A tyrosine sits at one edge of our binding site, near the end of a helix. Beside it lie small alanines and a glycine, and a second helix mixes hydrophobic side chains with charged ones. The target is an HTH_XRE domain containing protein from an uncultured Caudovirales phage.

Here is its sequence: METTTQAAIRVIREKAERSGFTLSDVAYAAGVDKAQVSRWSTGKVTPLYSAVIKLQEACDALVEVRLAQLQKEREQ

And here is our starting nanobody: QVQLQESGGGLVQAGGSLRLSCAASGSDFIPVAMGWYRQAPGKQREFVAISLGLLPIYAGSVKGRFTISRDNAKNTVYLQMNSLEPEDTAVYYCNVYRGSGKYWGQGTQVTVSA

The predicted pose of the binder on its target:
């Protein structure tokens, strides 16, 4: 019952959550309204591919920055 | 393909200022995230700052001294570096996130003398 778009957003949420971010954090960072992302997640609205890519880019950047900061702390 | 052109590095005395620029060219897709990392000799590359949509994020060691900004019309990100310290000496790399990939510039040397 989950669409390809819903699956992509779920994967983004799960990646963000593993690093301590919510999907709302990702949406804010991507410049995307969080209510709109909620509609995409439930399948009420199908986003453009470019909007999903913006979420992915924001998620990847947030996660990488968090990991780099944690790695630096461990090297102390 | 995305190409990154960094500029603005150089030699400066402690307490001085530099402004780094990084122009992105290539595809017409504007990245959400553009940022700066640095690498000093013998150390791992470390995060400096990122412009992430509407949100600037800084490493703790540079917060209050460095300011990231961007000009989307020119597809350019800037790093204003004030109150420079010798510990800021490094090669500074611009990066962008594009799709599922990351792209890096060639780096620009910043040297801060005591």
């Amino acid at each position: 019952m989950e669409t390809t778009t819903q699956a992509a957003i779920r994967v983004i949420r799960e990646k963000a959550e593993r690093s301590g971010f919510t999907l709302s954090d990702v949406a804010y960072a991507a410049g995307v309204d969080k209510a709109q992302v909620s509609r995409w997640s439930t399948g009420k609205v199908t986003p453009l591919y470019s909007a999903v890519i913006k979420l992915q880019e924001a998620c990847d950047a947030l996660v990488e920055v968090r990991l780099a900061q944690l790695q630096k702390e461990r090297e102390q | 393909q995305v190409q990154l052109q960094e500029s603005g590095g150089g030699l400066v005395q402690a307490g001085g200022s530099l402004r780094l620029s990084c122009a992105a060219s290539g595809s017409d897709f504007i990245p959400v995230a553009m940022g700066w990392y640095r690498q000093a000799p013998g150390k791992q590359r470390e995060f400096v700052a990122i412009s992430l949509g509407l949100l600037p994020i800084y490493a703790g060691s540079v917060k209050g001294r460095f300011t990231i900004s961007r000009d989307n019309a020119k597809n350019t990100v800037y790093l204003q570096m004030n109150s420079l310290e010798p510990e800021d000496t490094a090669v500074y790399y611009c990066n962008v996130y594009r799709g599922s990939g990351k792209y890096w510039g060639q780096g620009t040397q910043v040297t801060v003398s005591a």

Numbering runs sequentially along each chain, without an antibody scheme. The structures and binding changes I describe are all computed predictions, not observations.

Round one makes the binder mutations Ile50Val, Leu54Arg, Leu55Phe and Tyr97Met. Ile50 rests on target Val65, Leu55 on target Tyr28, and Leu54 has no steady partner. Tyr97 lies across target Asp60, Ala61 and Glu64, hydrogen bonding to the last. The variant is predicted to bind worse. It cannot be placed reliably on the target, so I can't single out a cause.

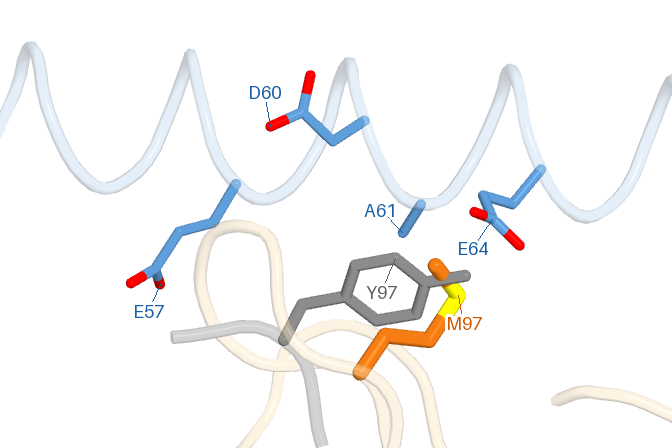
Tyr97Met near target Glu57, Asp60, Ala61 and Glu64, with the old side chain gray, the new one orange and target residues blue. In every panel, a dashed line is a polar contact in that particular model; the text goes by what most predictions agree on, which may be fewer bonds.

Back at the starting design, round two tries Ile50Tyr alone, replacing the side chain against target Val65. This is expected to hurt. No dependable pose emerges, but a bulky ring may fit poorly where two branched aliphatic groups met.

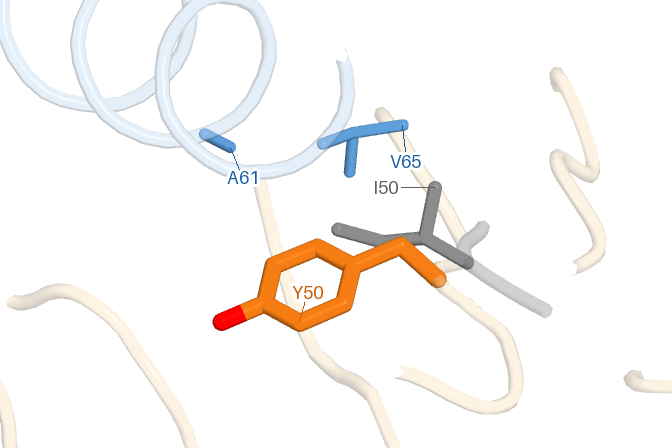
Ile50Tyr beside target Ala61 and Val65.

Round three combines Leu52Asp, Tyr58Gly, Tyr97Arg and Lys102Ser. Binder Leu52 nestles among target Ala29, Ala58 and Leu62, and Tyr58 grazes target Gln69. Tyr97 and Lys102 both engage target Glu64, the lysine through a salt bridge. We expect a far weaker binder. There is no reliable structure to inspect, though putting a charge in a hydrophobic patch and removing a salt bridge are both plausible costs.

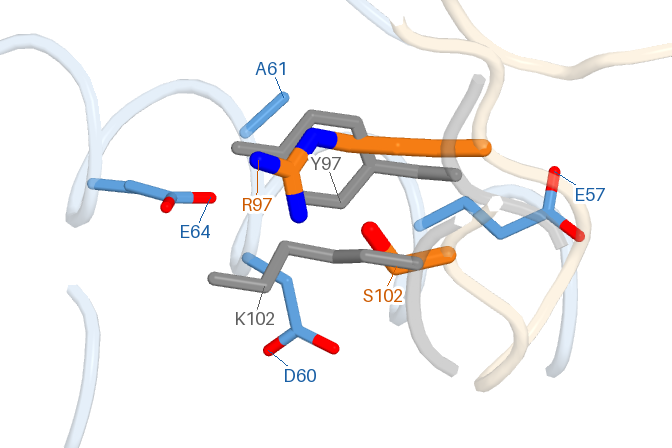
Tyr97Arg and Lys102Ser laid onto the earlier design's pose, near target Glu57, Asp60, Ala61 and Glu64.

In round four the mutation is Gly53Ile, at a CDR2 glycine that only brushes target Ala29. It is predicted to be highly advantageous, and becomes the running best. The isoleucine covers target Ala30 and Gly31 and forms a backbone-to-backbone hydrogen bond with Ala29. Binder Val32 and Leu54 also gain contacts in this corner, while framework Gln44 loses its hydrogen bond to target Gln71. Such small target residues probably leave room for a larger side chain and let the backbones approach.

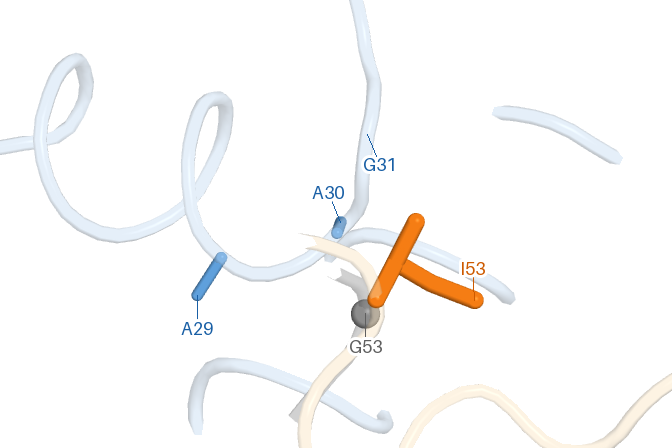
Gly53Ile with target Ala29, Ala30 and Gly31.

Carrying that isoleucine forward, round five adds Ala59Tyr, where the alanine scarcely reaches target Gln69. The result is expected to be a weaker binder, so we drop it. The tyrosine meets target Lys72, and binder Tyr37 gains a hydrogen bond to target Glu64. But binder Phe47, Ile50 and Leu55 lose their contacts with target Gln69, Val65 and Ala29, respectively. Accommodating the ring may shift the whole interface.

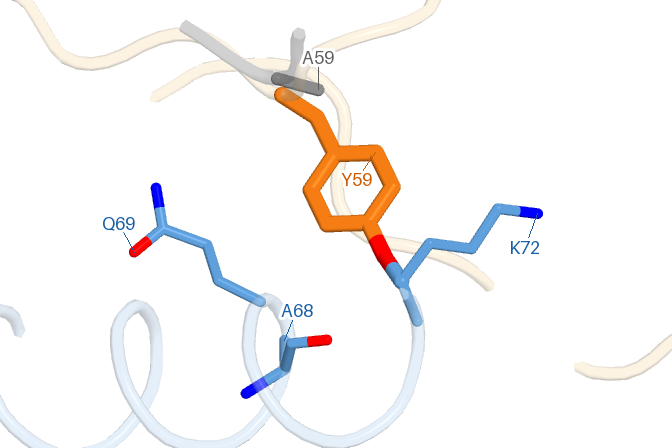
Ala59Tyr near target Ala68, Gln69 and Lys72.

Round six is Leu54Lys, at a leucine that now leans on target Tyr28 and Gly31. This is expected to help, and it joins the running best. The lysine keeps both contacts and adds a main-chain hydrogen bond to the backbone of target Ala29. No salt bridge appears, so the benefit may come from how the loop settles.

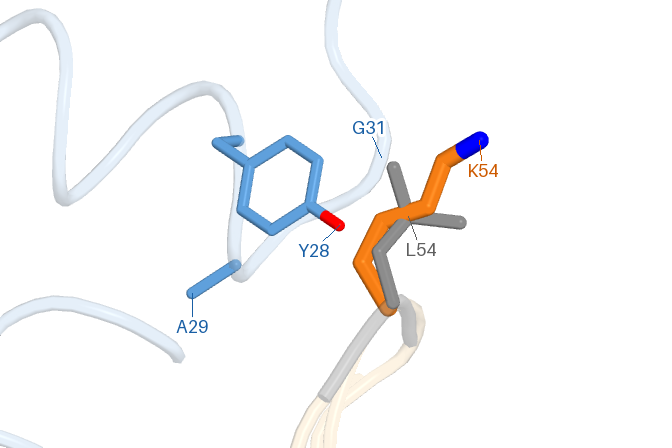
Leu54Lys with target Tyr28, Ala29 and Gly31.

Round seven removes a hydroxyl with Tyr97Phe. The tyrosine spans target Glu57, Asp60, Ala61 and Glu64, and hydrogen bonds to Glu64. The mutation is predicted to be tolerated, with binding about the same, and the running best stands. Phenylalanine covers the same residues without the bond, which suggests that the ring does most of the work.

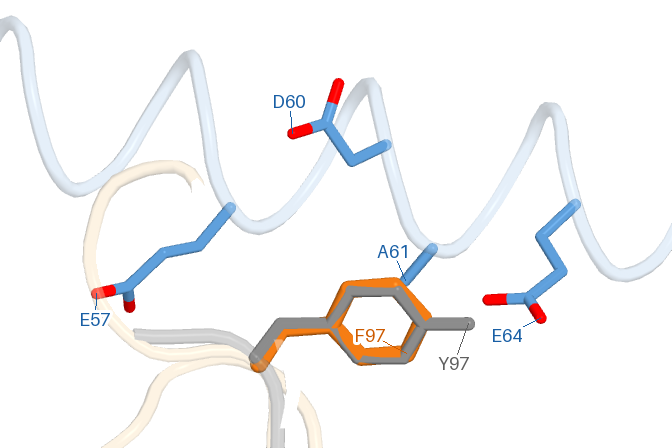
Tyr97Phe against target Glu57, Asp60, Ala61 and Glu64.

For round eight we move to CDR1 and Val32Leu. The valine sits among target Ala30, Lys54, Glu57 and Ala58, its backbone hydrogen bonding to Glu57. This variant is predicted to bind far worse. It has no trustworthy pose, and my inference is that the recess is too closely fitted for a longer side chain.

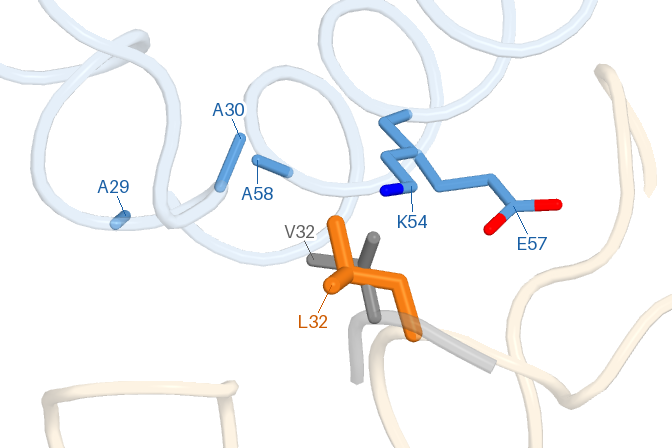
Val32Leu among target Ala29, Ala30, Lys54, Glu57 and Ala58.

Round nine tries Ser100Thr, at a serine that skims target Gln56 and Asp60. It is expected to make little difference, and we keep serine. Threonine touches the same residues just as lightly, as you might expect at the rim of an interface.

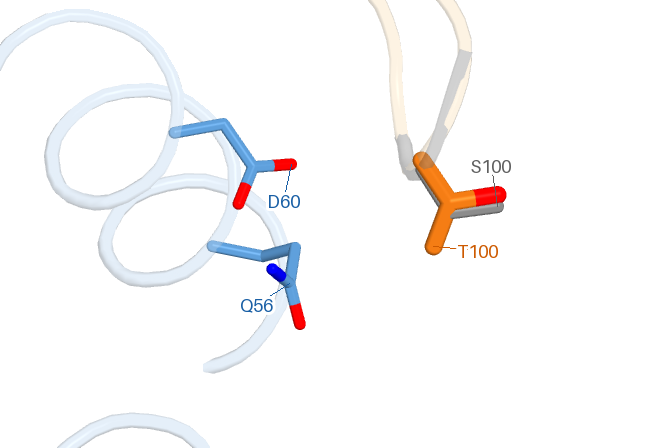
Ser100Thr near target Gln56 and Asp60.

Round ten brings together Val32Ile, Tyr58Asp, Tyr97Phe and Ser100Asp. Binder Val32 occupies its recess, Tyr97 lies over target Ala61, and Tyr58 and Ser100 make only glancing contacts. The set is predicted to be severely damaging. Isoleucine keeps the valine's neighbours but loses the backbone bond to target Glu57, which Phe97 also fails to reach. Neither aspartate finds a steady partner, although binder Tyr37 gains a bond to target Glu64. Crowding in the recess, or extra negative charge near an acidic helix, could be responsible.

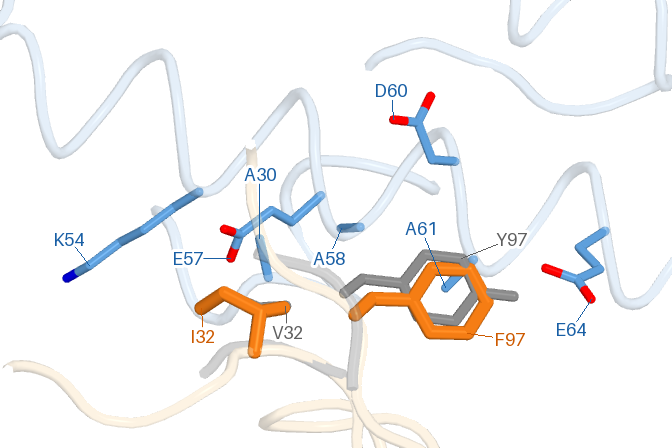
Val32Ile and Tyr97Phe with target Ala30, Lys54, Glu57, Ala58, Asp60, Ala61 and Glu64.

In round eleven we have Val32Gln, Lys54Tyr, Tyr58Ser and Ala59Tyr. These replace the recessed valine, the lysine against target Tyr28 and Gly31, and two residues grazing target Gln69. This is expected to be a much weaker binder. It cannot be positioned with confidence, but a longer, polar residue in the recess is a suspect, as is Ala59Tyr, already unfavorable alone.

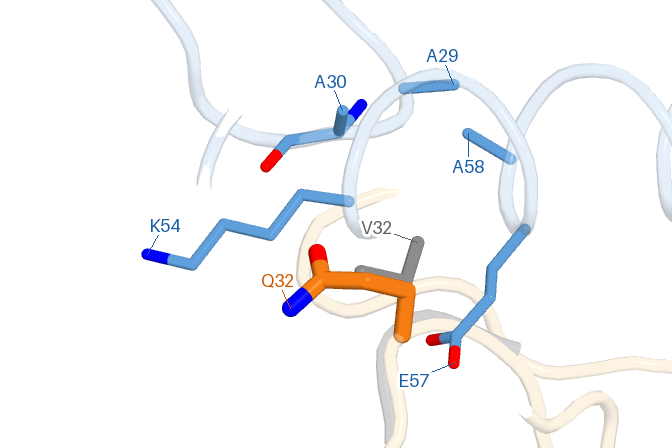
Val32Gln among target Ala29, Ala30, Lys54, Glu57 and Ala58.

Round twelve makes Phe29Met, Leu52Tyr, Arg98Gln and Gly99Leu. In the running best, binder Phe29 has no consistent contact and Leu52 fills its hydrophobic patch. Arg98 forms a salt bridge with target Glu57, and the backbone of Gly99 hydrogen bonds to that same glutamate. Together these mutations are expected to hurt badly. Lacking a reliable pose, I can only suggest that tyrosine overfills the patch or that the hold on Glu57 is disturbed.

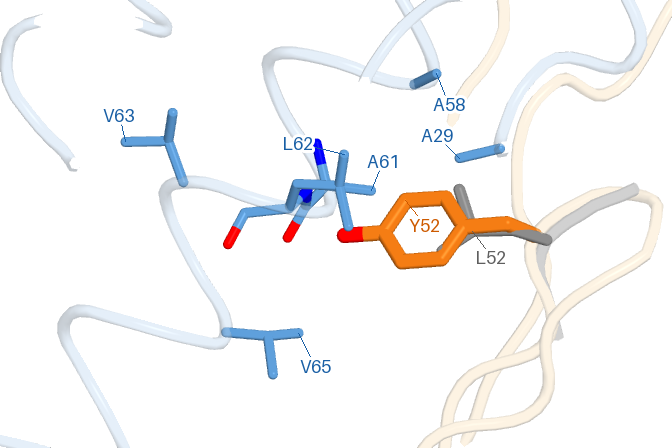
Leu52Tyr laid onto the earlier design's pose, near target Ala29, Ala58, Ala61, Leu62, Val63 and Val65.

Round thirteen combines Pro31Leu, Lys54Asn, Pro56Lys and Tyr97Phe. Binder Pro31 just brushes target Glu57, and Pro56 has no steady partner. The lysine lies on target Tyr28 and Gly31, and the tyrosine on the acidic helix. The variant is predicted to bind better, and all four mutations enter the running best. Asn54 keeps the backbone bond to target Ala29 and adds a hydrogen bond to the backbone of Tyr28. Phe97 keeps the ring's contacts, while Leu31 and Lys56 touch nothing consistently. Elsewhere, binder Ile57 reaches target Val65, and binder Val32 and Leu55 stop packing against target Glu57 and Tyr28, respectively. The asparagine's bond is an attractive explanation, but no variant isolates it.

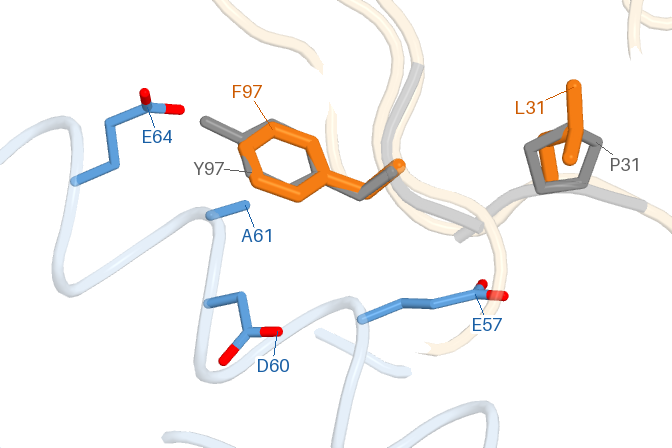
Tyr97Phe and Pro31Leu with target Glu57, Asp60, Ala61 and Glu64.

Round fourteen tries Ile53Val, Tyr58Phe, Phe97Arg and Arg98Asp. Binder Ile53 covers target Ala30 and Gly31, Tyr58 grazes target Gln69, Phe97 lies on the acidic helix, and Arg98 pairs with target Glu57. The combination is predicted to be damaging. Val53 and Phe58 preserve the earlier contacts, and Arg97 forms salt bridges with target Glu57, Asp60 and Glu64. However, Asp98 loses the old bridge, binder Asn54 trades its backbone bond with target Ala29 for one to Tyr28, and packing is reshuffled elsewhere. The new charge pairs apparently don't compensate, perhaps because exposed ones compete with water.

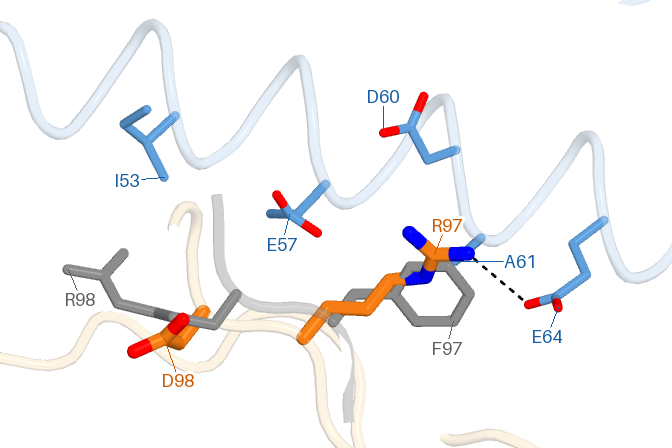
Phe97Arg and Arg98Asp near target Ile53, Glu57, Asp60, Ala61 and Glu64.

Round fifteen is Arg98Lys, changing only the arginine that bridges to target Glu57. Predicted binding is about the same, so arginine stays. The lysine hardly reaches the glutamate, which suggests that this bridge is dispensable, at least while a positive charge remains nearby.

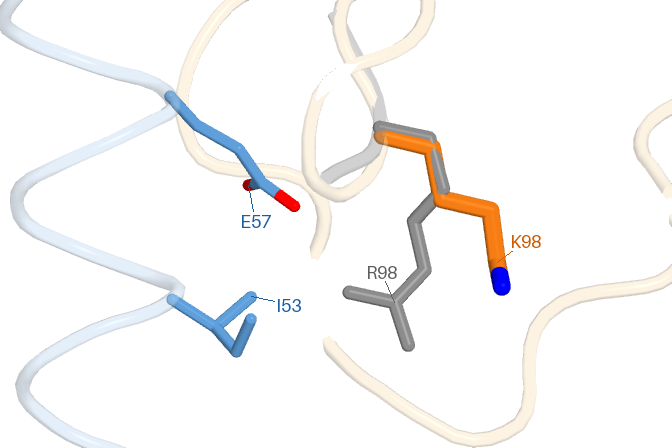
Arg98Lys beside target Ile53 and Glu57.

Round sixteen makes Val32Gly, Ile53Val, Asn54Ile and Ile57Ala. On the binder, Val32 fills the recess, Ile53 and Asn54 bond to the target backbone around Ala29, and Ile57 rests on target Val65. A far weaker binder is expected. No convincing pose results. Three side chains shrink and a hydrogen-bonding amide disappears, so several losses may add up.

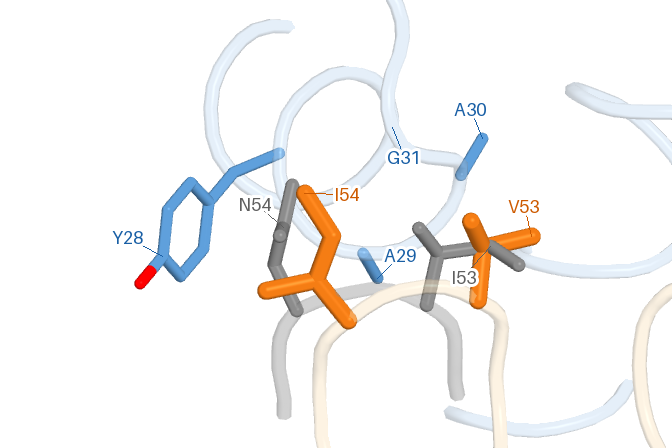
Ile53Val and Asn54Ile with target Tyr28, Ala29, Ala30 and Gly31.

The overall best is therefore the design from round thirteen, predicted to bind far better than the start. It carries Pro31Leu, Gly53Ile, Leu54Asn, Pro56Lys and Tyr97Phe.

Here is its sequence: QVQLQESGGGLVQAGGSLRLSCAASGSDFILVAMGWYRQAPGKQREFVAISLINLKIYAGSVKGRFTISRDNAKNTVYLQMNSLEPEDTAVYYCNVFRGSGKYWGQGTQVTVSA

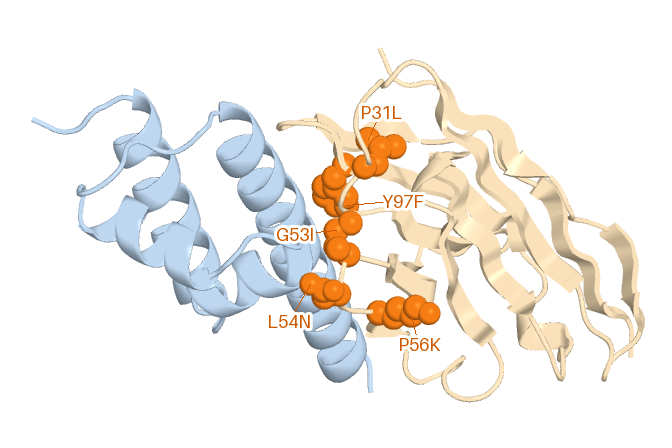
The whole final complex, with the target pale blue, the binder pale orange and the side chains that differ from the start as orange spheres.

So what does this target want? Along its stretch from Tyr28 to Gly31, the predictions favor close backbone pairing, with a branched hydrophobic residue at binder position 53 and a polar one, asparagine or lysine, at 54. They favor valine at binder position 32, and retaining aliphatic side chains at 50, 52 and 57 against the target's alanines and Val65.

On the acidic helix, they favor an aromatic ring at binder position 97, with the hydroxyl optional. The best design flanks it with positive charges at 98 and 102, and holds target Glu57 through the backbones of Val32 and Gly99. Framework Tyr37 and Glu46 add polar links to target Glu64 and Lys72.

The predictions argue against enlarging binder Val32 and against tyrosine at 50 or 59. Less certainly, since these came in combinations, they also disfavor emptying the recess, putting charge or bulk at 52, and adding acidic residues to CDR3.